# Antibody variants against Csm2

The target was Csm2 from Campylobacterales, a small subunit of type III CRISPR interference complexes. All structures and outcomes here were computed, so statements about binding reflect the quality of a predicted interface and were never checked by experiment.

Target sequence: MNGYNRNGGGNYNAGNKPQADFLPPIVLDYKKNPNLFDETAKIVADLVSARTKATQIRAFYDYIIELEQKSNSEDFSEVLPFVKMLNSKAAYSKSRKCSSDEFVEMINKCVAQVKTKDDLRVFKLFFEAVIGFAKK

Starting antibody Fv: VH: QVQLVQSGAEVKKPGSSVKVSCKASGGDVEKSYIHWVRQAPGQGLEYLGYIILKYSYTNYNEKFKGRVTITADKSTSTAYMELSSLRSEDTAVYYCARSEFPTGPNDLAYWGQGTMVTVSS VL: DVVMTQSPLSLPVTLGQPASISCRSSQSVDFTNGDSYLYWFQQRPGQSPRRLIYKASNRASGVPDRFSGSGSGTDFTLKISRVEAEDVGVYYCMQGLQQPPTFGQGTKLEIK

The predicted pose of the binder on its target:
Amino acid sequence: MNGYNRNGGGNYNAGNKPQADFLPPIVLDYKKNPNLFDETAKIVADLVSARTKATQIRAFYDYIIELEQKSNSEDFSEVLPFVKMLNSKAAYSKSRKCSSDEFVEMINKCVAQVKTKDDLRVFKLFFEAVIGFAKK
Amino acid sequence: QVQLVQSGAEVKKPGSSVKVSCKASGGDVEKSYIHWVRQAPGQGLEYLGYIILKYSYTNYNEKFKGRVTITADKSTSTAYMELSSLRSEDTAVYYCARSEFPTGPNDLAYWGQGTMVTVSS
Amino acid sequence: DVVMTQSPLSLPVTLGQPASISCRSSQSVDFTNGDSYLYWFQQRPGQSPRRLIYKASNRASGVPDRFSGSGSGTDFTLKISRVEAEDVGVYYCMQGLQQPPTFGQGTKLEIK
């Protein structure tokens, strides 16, 4: 199943999945999508970069790196809440006109998929690929 | 001072193609979404697709798959919409519209003056 | 595609009286941030569409305060508190959450 917006079950706006359609589907599993760090990241980078400043994208990436490093020395239960805090940081960044709806969707979709240390590592790598393609 | 200025009216024969231009100015034009919308005489609005000028990234309404092509000339900040295999029901006014941060990628905040395309034998 | 349904499709209004236009979407147009991606446009005779309301309730720059938008989820309303002669035209709602953006059929407002 490779859909980016399935029927949302009984509670379509329960907050489990973003319902926006600004971005293509993002599945943080390179074993299921070998193009995650290439074609998917390129498309996402183009869309996000259209209306999000590079300095804001970089600031989030730097924080994700910090969280990924922390996950190597602490129980993931101590790290996960701060990964989820990225959603509120993205909402704040948008309210200050420093990011975009596309960027918020990317953060929401990715954070929703992070449940383990390995997921956080894949998220970091995806974000790194996005930054790499966003440079222009 | 955001402006969208479109090319002039066109009369075309069935089976041919038309290419409408939309020159954008003002604001951060390079990263803006340029949308295309049409309106047949006496009818409502119908969405065709968009382009992001700087990245030449496009997205098309599936309804027009294979017939619509949207391109850009970054040096002149101009988007183009080409519709091929024209039929009489493609007779419409073609508008470009522009979205700007922060109100959303599909917020059609600014509109061009429209380009009448008439398809007749 | 998200289907947008407007009512009424024809709206004769006496000058100075209020007007109300309903727009319903076939699925929610709310995003996780609480915003509703619902837009209202006015098209005066012979002119390009003009944005009136963005994100359900925000008046665009230069739009008179007699225009207001409300609603969330699937049900939205555009209100004109006192209709003026210059308000004649067709009014469209649009959703901008899902691709492709889709419009309502339009509501033709006439002075009677």

Residues were numbered sequentially along each chain. The target site comprised a loop around Phe22, a helical stretch from Ile43 to Arg51, and a largely helical region from Lys94 to Asn108. In the starting design, the heavy chain covered Ile43 to Arg51, while the light chain held the loop and the surface around Asp101. Each mutant was made from, and compared with, the incumbent, the best design up to that point.

1. The mutant with heavy-chain Y57R + light-chain L97K was predicted to bind far less avidly than the incumbent. Heavy-chain Tyr57 had rested against target Ile43 and Leu47. Light-chain Leu97 had lain along target Gln19, Ala20 and Phe22, with a backbone hydrogen bond to Asp21. The mutant could not be placed reliably on the target. Both edits brought charge to largely nonpolar contacts, a likely cost, but neither could be blamed alone.

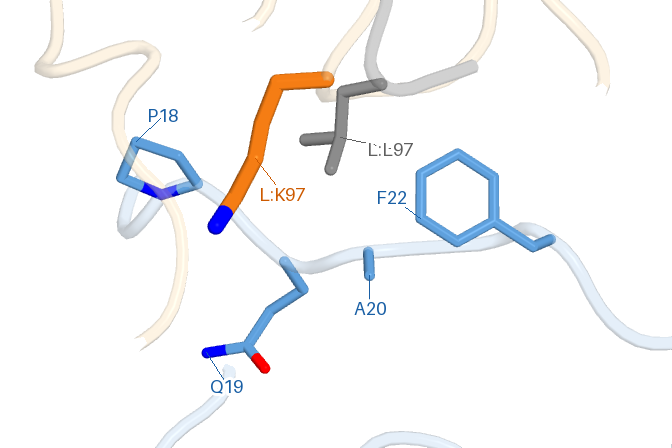
Light-chain L97K near target Gln19, Ala20 and Phe22, with the old side chain gray, the new one orange and target residues blue. Each close-up shows one of several predicted models, with close polar atoms joined by dashes; the text counts only contacts that most of the models share.

2. Heavy-chain T103Y + light-chain Y37N was expected to weaken binding greatly. Heavy-chain Thr103 had only grazed target Asp101, whereas light-chain Tyr37 had packed against Phe22 and Asp101 and hydrogen-bonded to the latter. No dependable pose emerged. Asparagine was probably too short to do both jobs, although the added bulk in the heavy chain may also have interfered.

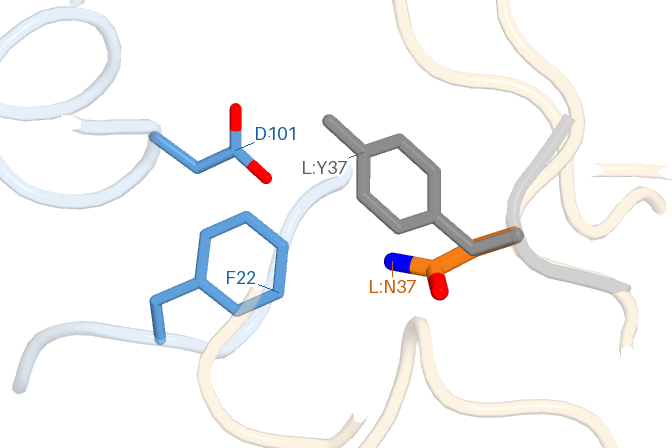
Light-chain Y37N laid onto the earlier pose, beside target Phe22 and Asp101.

3. When light-chain Q98Y was made, modelled recognition of the target deteriorated sharply. The glutamine, in CDR-L3, had hydrogen-bonded to the backbone of target Gln19 and leaned on Asp21. The mutant's placement was uncertain. A rigid aromatic ring presumably could not follow the target loop as a flexible amide side chain had.

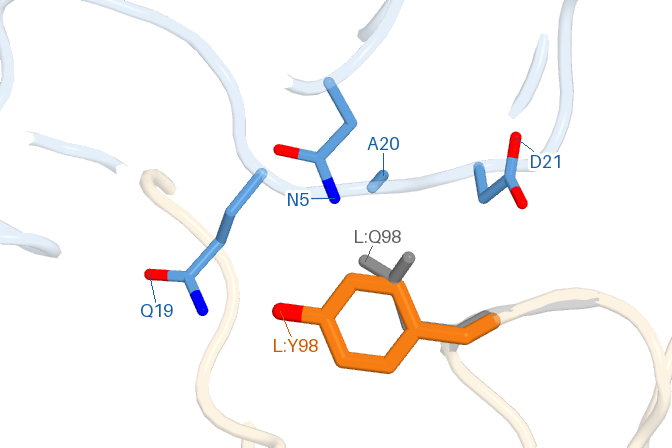
Light-chain Q98Y laid onto the earlier pose, with target Gln19, Ala20 and Asp21.

4. With heavy-chain P102D, predicted binding improved greatly, and this mutant became the incumbent. The CDR-H3 proline had touched target Lys97; the aspartate instead made a backbone hydrogen bond to Arg51, and the antibody shifted. Heavy-chain Lys54 gained a salt bridge with target Asp46, and heavy-chain Tyr55 reached target Lys42 and Ile43. In exchange, heavy-chain Lys31 left target Ala50, and heavy-chain Tyr33 left target Arg51 and Glu102. A small polar residue in place of rigid proline may have let the heavy chain settle better along the helix.

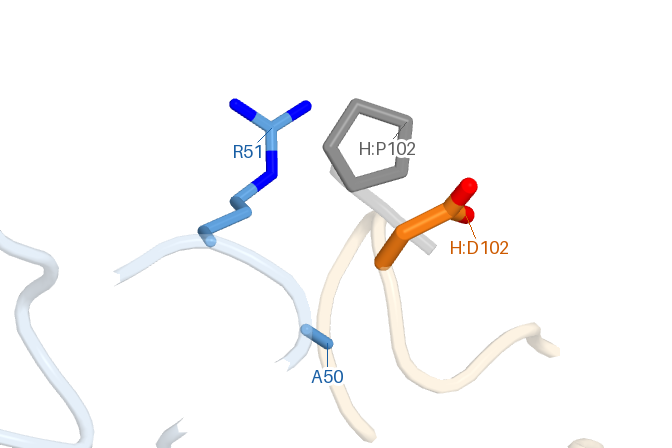
Heavy-chain P102D with target Ala50 and Arg51, the old binder laid onto the new pose.

5. With heavy-chain Y57E + D102F in place, the antibody bound far worse in the prediction. Heavy-chain Tyr57 had been lying against target Pro24 and Ile43, and heavy-chain Asp102 had held the hydrogen bond to target Arg51. No trustworthy complex was obtained. A carboxylate on a nonpolar patch, a large ring beside the arginine, or both could have been responsible.

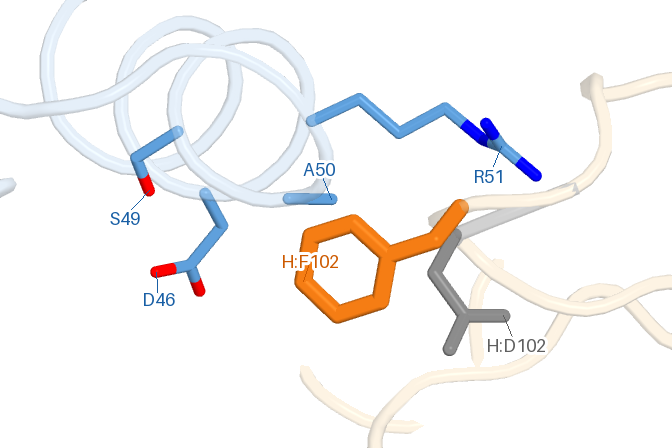
Heavy-chain D102F laid onto the earlier pose, near target Asp46, Ser49, Ala50 and Arg51.

6. Between light-chain G96F and the incumbent, the computed advantage lay heavily with the incumbent. The CDR-L3 glycine had just brushed target Phe22. The new ring found no lasting contact with the target, although heavy-chain Asn106 now met Phe22. The contacts did not explain the loss; crowding among the antibody's own loops was one possibility.

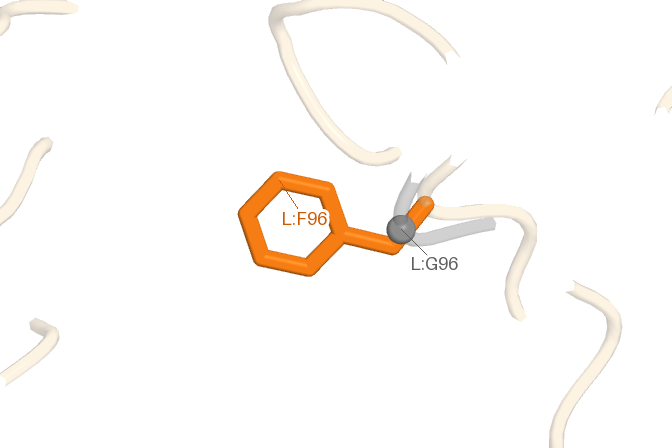
Light-chain G96F, with no target residue close enough to draw.

7. The mutant with heavy-chain K54N was predicted to bind far less avidly than the incumbent. The CDR-H2 lysine had formed a salt bridge with target Asp46, whereas the shorter, neutral asparagine had no stable partner. The pose moved: among other changes, heavy-chain Tyr55 lost target Lys42, and heavy-chain Phe101 traded target Asp46 for Arg51. The charge pair therefore seemed to help anchor the heavy chain.

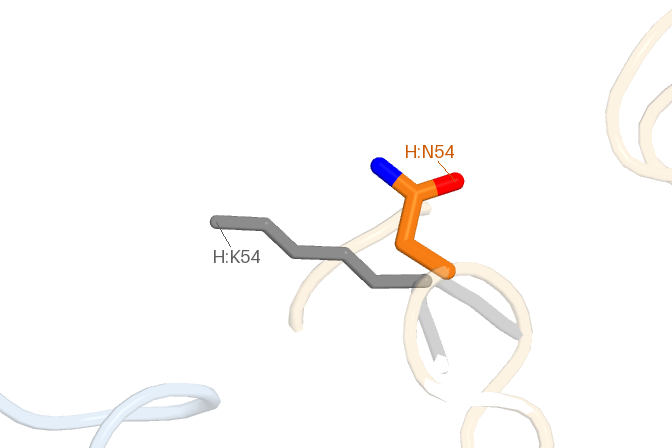
Heavy-chain K54N, the old binder laid onto the new pose, with no target residue near enough to show.

8. Heavy-chain G104R was expected to weaken binding severely. The CDR-H3 glycine had scarcely met target Glu102. Arginine packed against target Phe22 and formed salt bridges with Asp101 and Glu102, but it also approached the positive Arg51, and light-chain Tyr37 lost its packing on target Asp101. Repulsion and crowding may have outweighed the new charge pairs, or the loop may have needed glycine's flexibility.

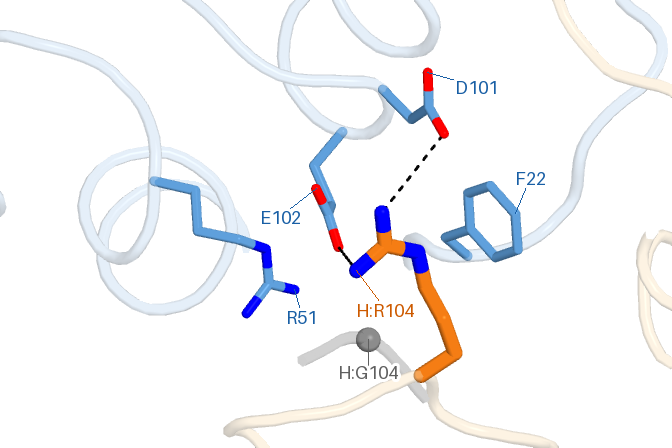
Heavy-chain G104R among target Phe22, Arg51, Asp101 and Glu102.

9. When heavy-chain I52T + Y57F was made, modelled recognition deteriorated greatly. Heavy-chain Ile52 had made glancing contact with target Ile43, and threonine kept no steady contact. At position 57, the ring stayed on target Pro24 but exchanged Ile43 for Pro25. Both CDR-H2 positions thus withdrew from Ile43, a plausible cause, though their shares could not be separated.

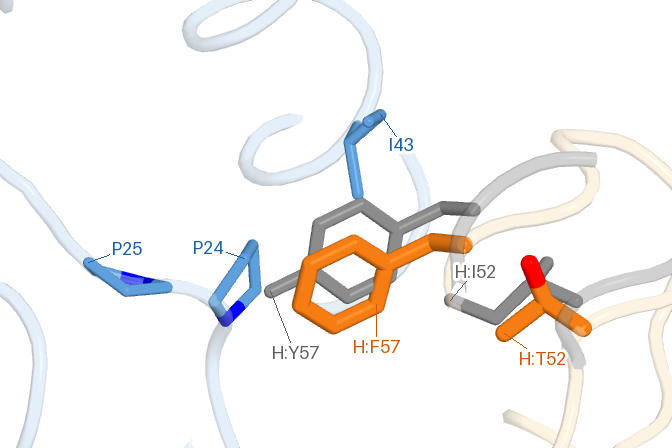
Heavy-chain I52T + Y57F with target Pro24, Pro25 and Ile43.

10. With light-chain D30F, predicted binding suffered badly. Neither side chain at this CDR-L1 position engaged the target consistently, and light-chain Lys55 even gained a salt bridge with target Asp101. The contacts left this result unexplained.

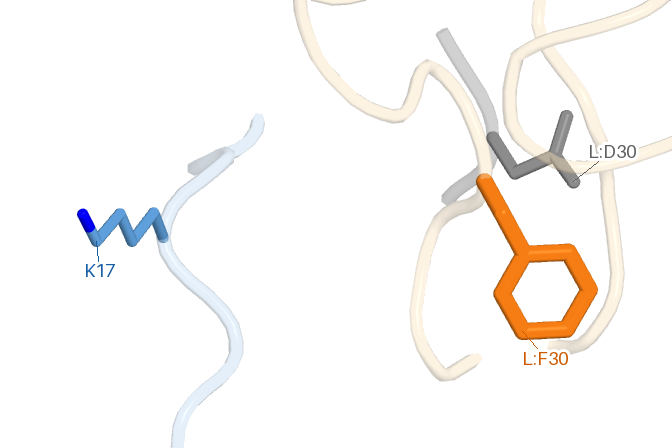
Light-chain D30F near target Lys17.

11. With heavy-chain P105I + light-chain F31H in place, the antibody bound worse in the prediction. Proline and isoleucine both lay against target Phe22. Light-chain Phe31 had covered target Ala20, Asp101, Val104 and Glu105; histidine kept Asp101 and Val104 and added Phe22, but gave up the others. The smaller, more polar ring may have fitted less well, although the heavy-chain edit could also have altered CDR-H3.

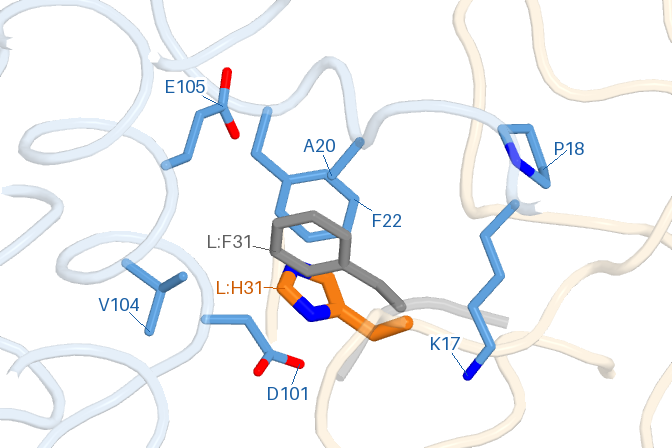
Light-chain F31H with target Ala20, Phe22, Asp101, Val104 and Glu105.

12. Between heavy-chain Y55H + light-chain G34E and the incumbent, the computed advantage went to the mutant, which became the new incumbent. Histidine preserved the tyrosine's packing on target Lys42 and Ile43 and its hydrogen bond to Asp46. It gave up a hydrogen bond to the Lys42 backbone and packing on Asp46, against which heavy-chain Lys54 now packed. In CDR-L1, where glycine had made no stable contact, glutamate formed a salt bridge with target Lys94 and rested on Ser95. That charge pair was an attractive explanation, but neither edit was tested alone.

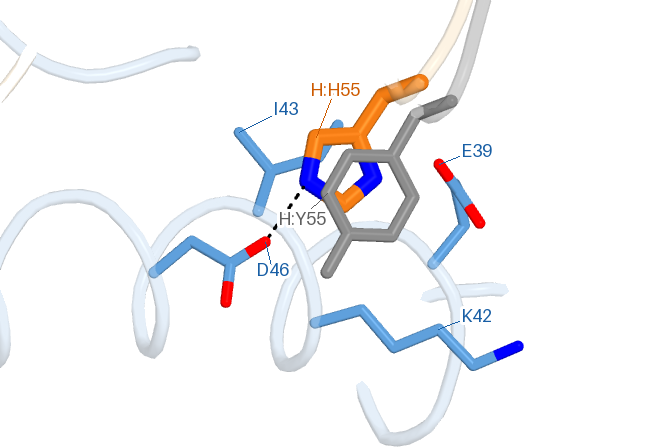
Heavy-chain Y55H with target Glu39, Lys42, Ile43 and Asp46.

13. The mutant with heavy-chain D102N + light-chain L97V was predicted to bind about as avidly as the incumbent, which was retained. Asparagine kept both the backbone hydrogen bond and the packing with target Arg51. Valine, like leucine, touched target Ala20 and Phe22 and bonded to the Asp21 backbone. Unless the edits offset each other, negative charge at heavy-chain position 102 appeared dispensable.

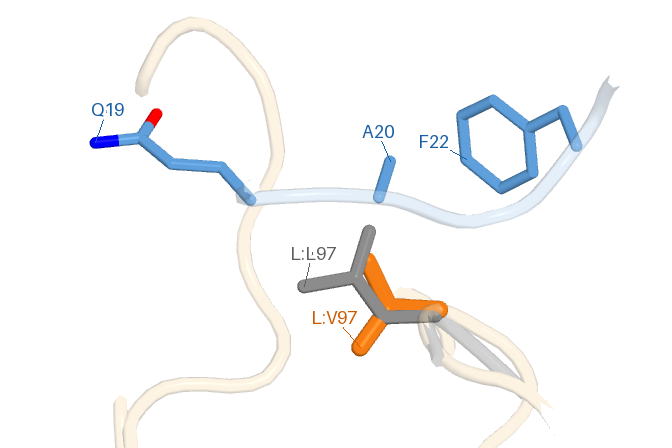
Light-chain L97V beside target Gln19, Ala20 and Phe22.

14. Heavy-chain H55V was expected to weaken binding greatly. Valine still touched target Ile43 but lost the contact with Lys42 and the hydrogen bond to Asp46. A new hydrogen bond from light-chain Thr32 to target Asp101 evidently did not compensate. Tyrosine and histidine had each offered a ring bearing a hydrogen-bond donor, which this position seemed to need.

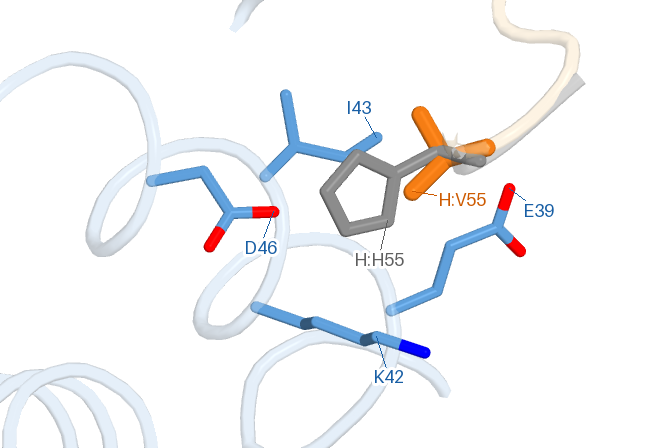
Heavy-chain H55V with target Glu39, Lys42, Ile43 and Asp46.

The best design was mutant 12, carrying heavy-chain P102D + Y55H and light-chain G34E. It was predicted to bind far better than the starting design, and its interface was modelled with confidence.

Final sequence: VH: QVQLVQSGAEVKKPGSSVKVSCKASGGDVEKSYIHWVRQAPGQGLEYLGYIILKHSYTNYNEKFKGRVTITADKSTSTAYMELSSLRSEDTAVYYCARSEFDTGPNDLAYWGQGTMVTVSS VL: DVVMTQSPLSLPVTLGQPASISCRSSQSVDFTNEDSYLYWFQQRPGQSPRRLIYKASNRASGVPDRFSGSGSGTDFTLKISRVEAEDVGVYYCMQGLQQPPTFGQGTKLEIK

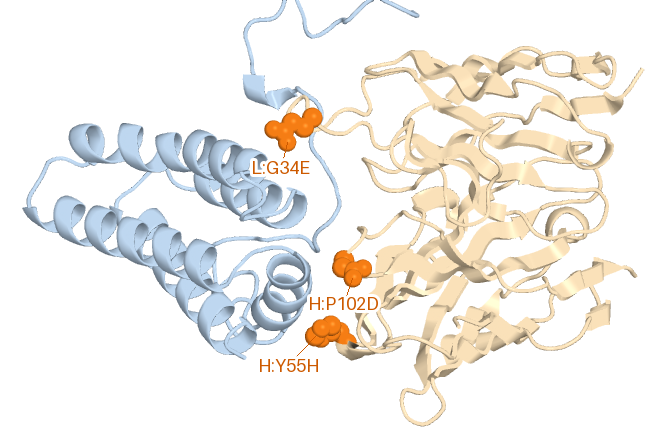
The whole final complex, with the target pale blue, the antibody pale orange and side chains that differ from the start as orange spheres.

On the heavy chain, the predictions favored a positive charge at position 54 and a hydrogen-bonding ring at 55, both directed at target Asp46. Heavy-chain Tyr33, Ile52, Tyr57 and Phe101 supplied nonpolar cover for target Ile43 and Leu47. A small polar residue, aspartate or asparagine, suited heavy-chain position 102 beside target Arg51.

On the light chain, the favored designs held the target loop with an aliphatic residue at 97 and glutamine at 98. They used Phe31 and Tyr37 to span the gap between that loop and target Asp101, and the best also placed glutamate at 34 opposite target Lys94.

The predictions argued against bulky replacements for heavy-chain Gly104, light-chain Gly96 and light-chain Asp30. Less certainly, because the edits were paired, they also disfavored charge at heavy-chain position 57 and light-chain position 97. Extra salt bridges did not ensure better predicted binding when the same side chain also approached a like charge.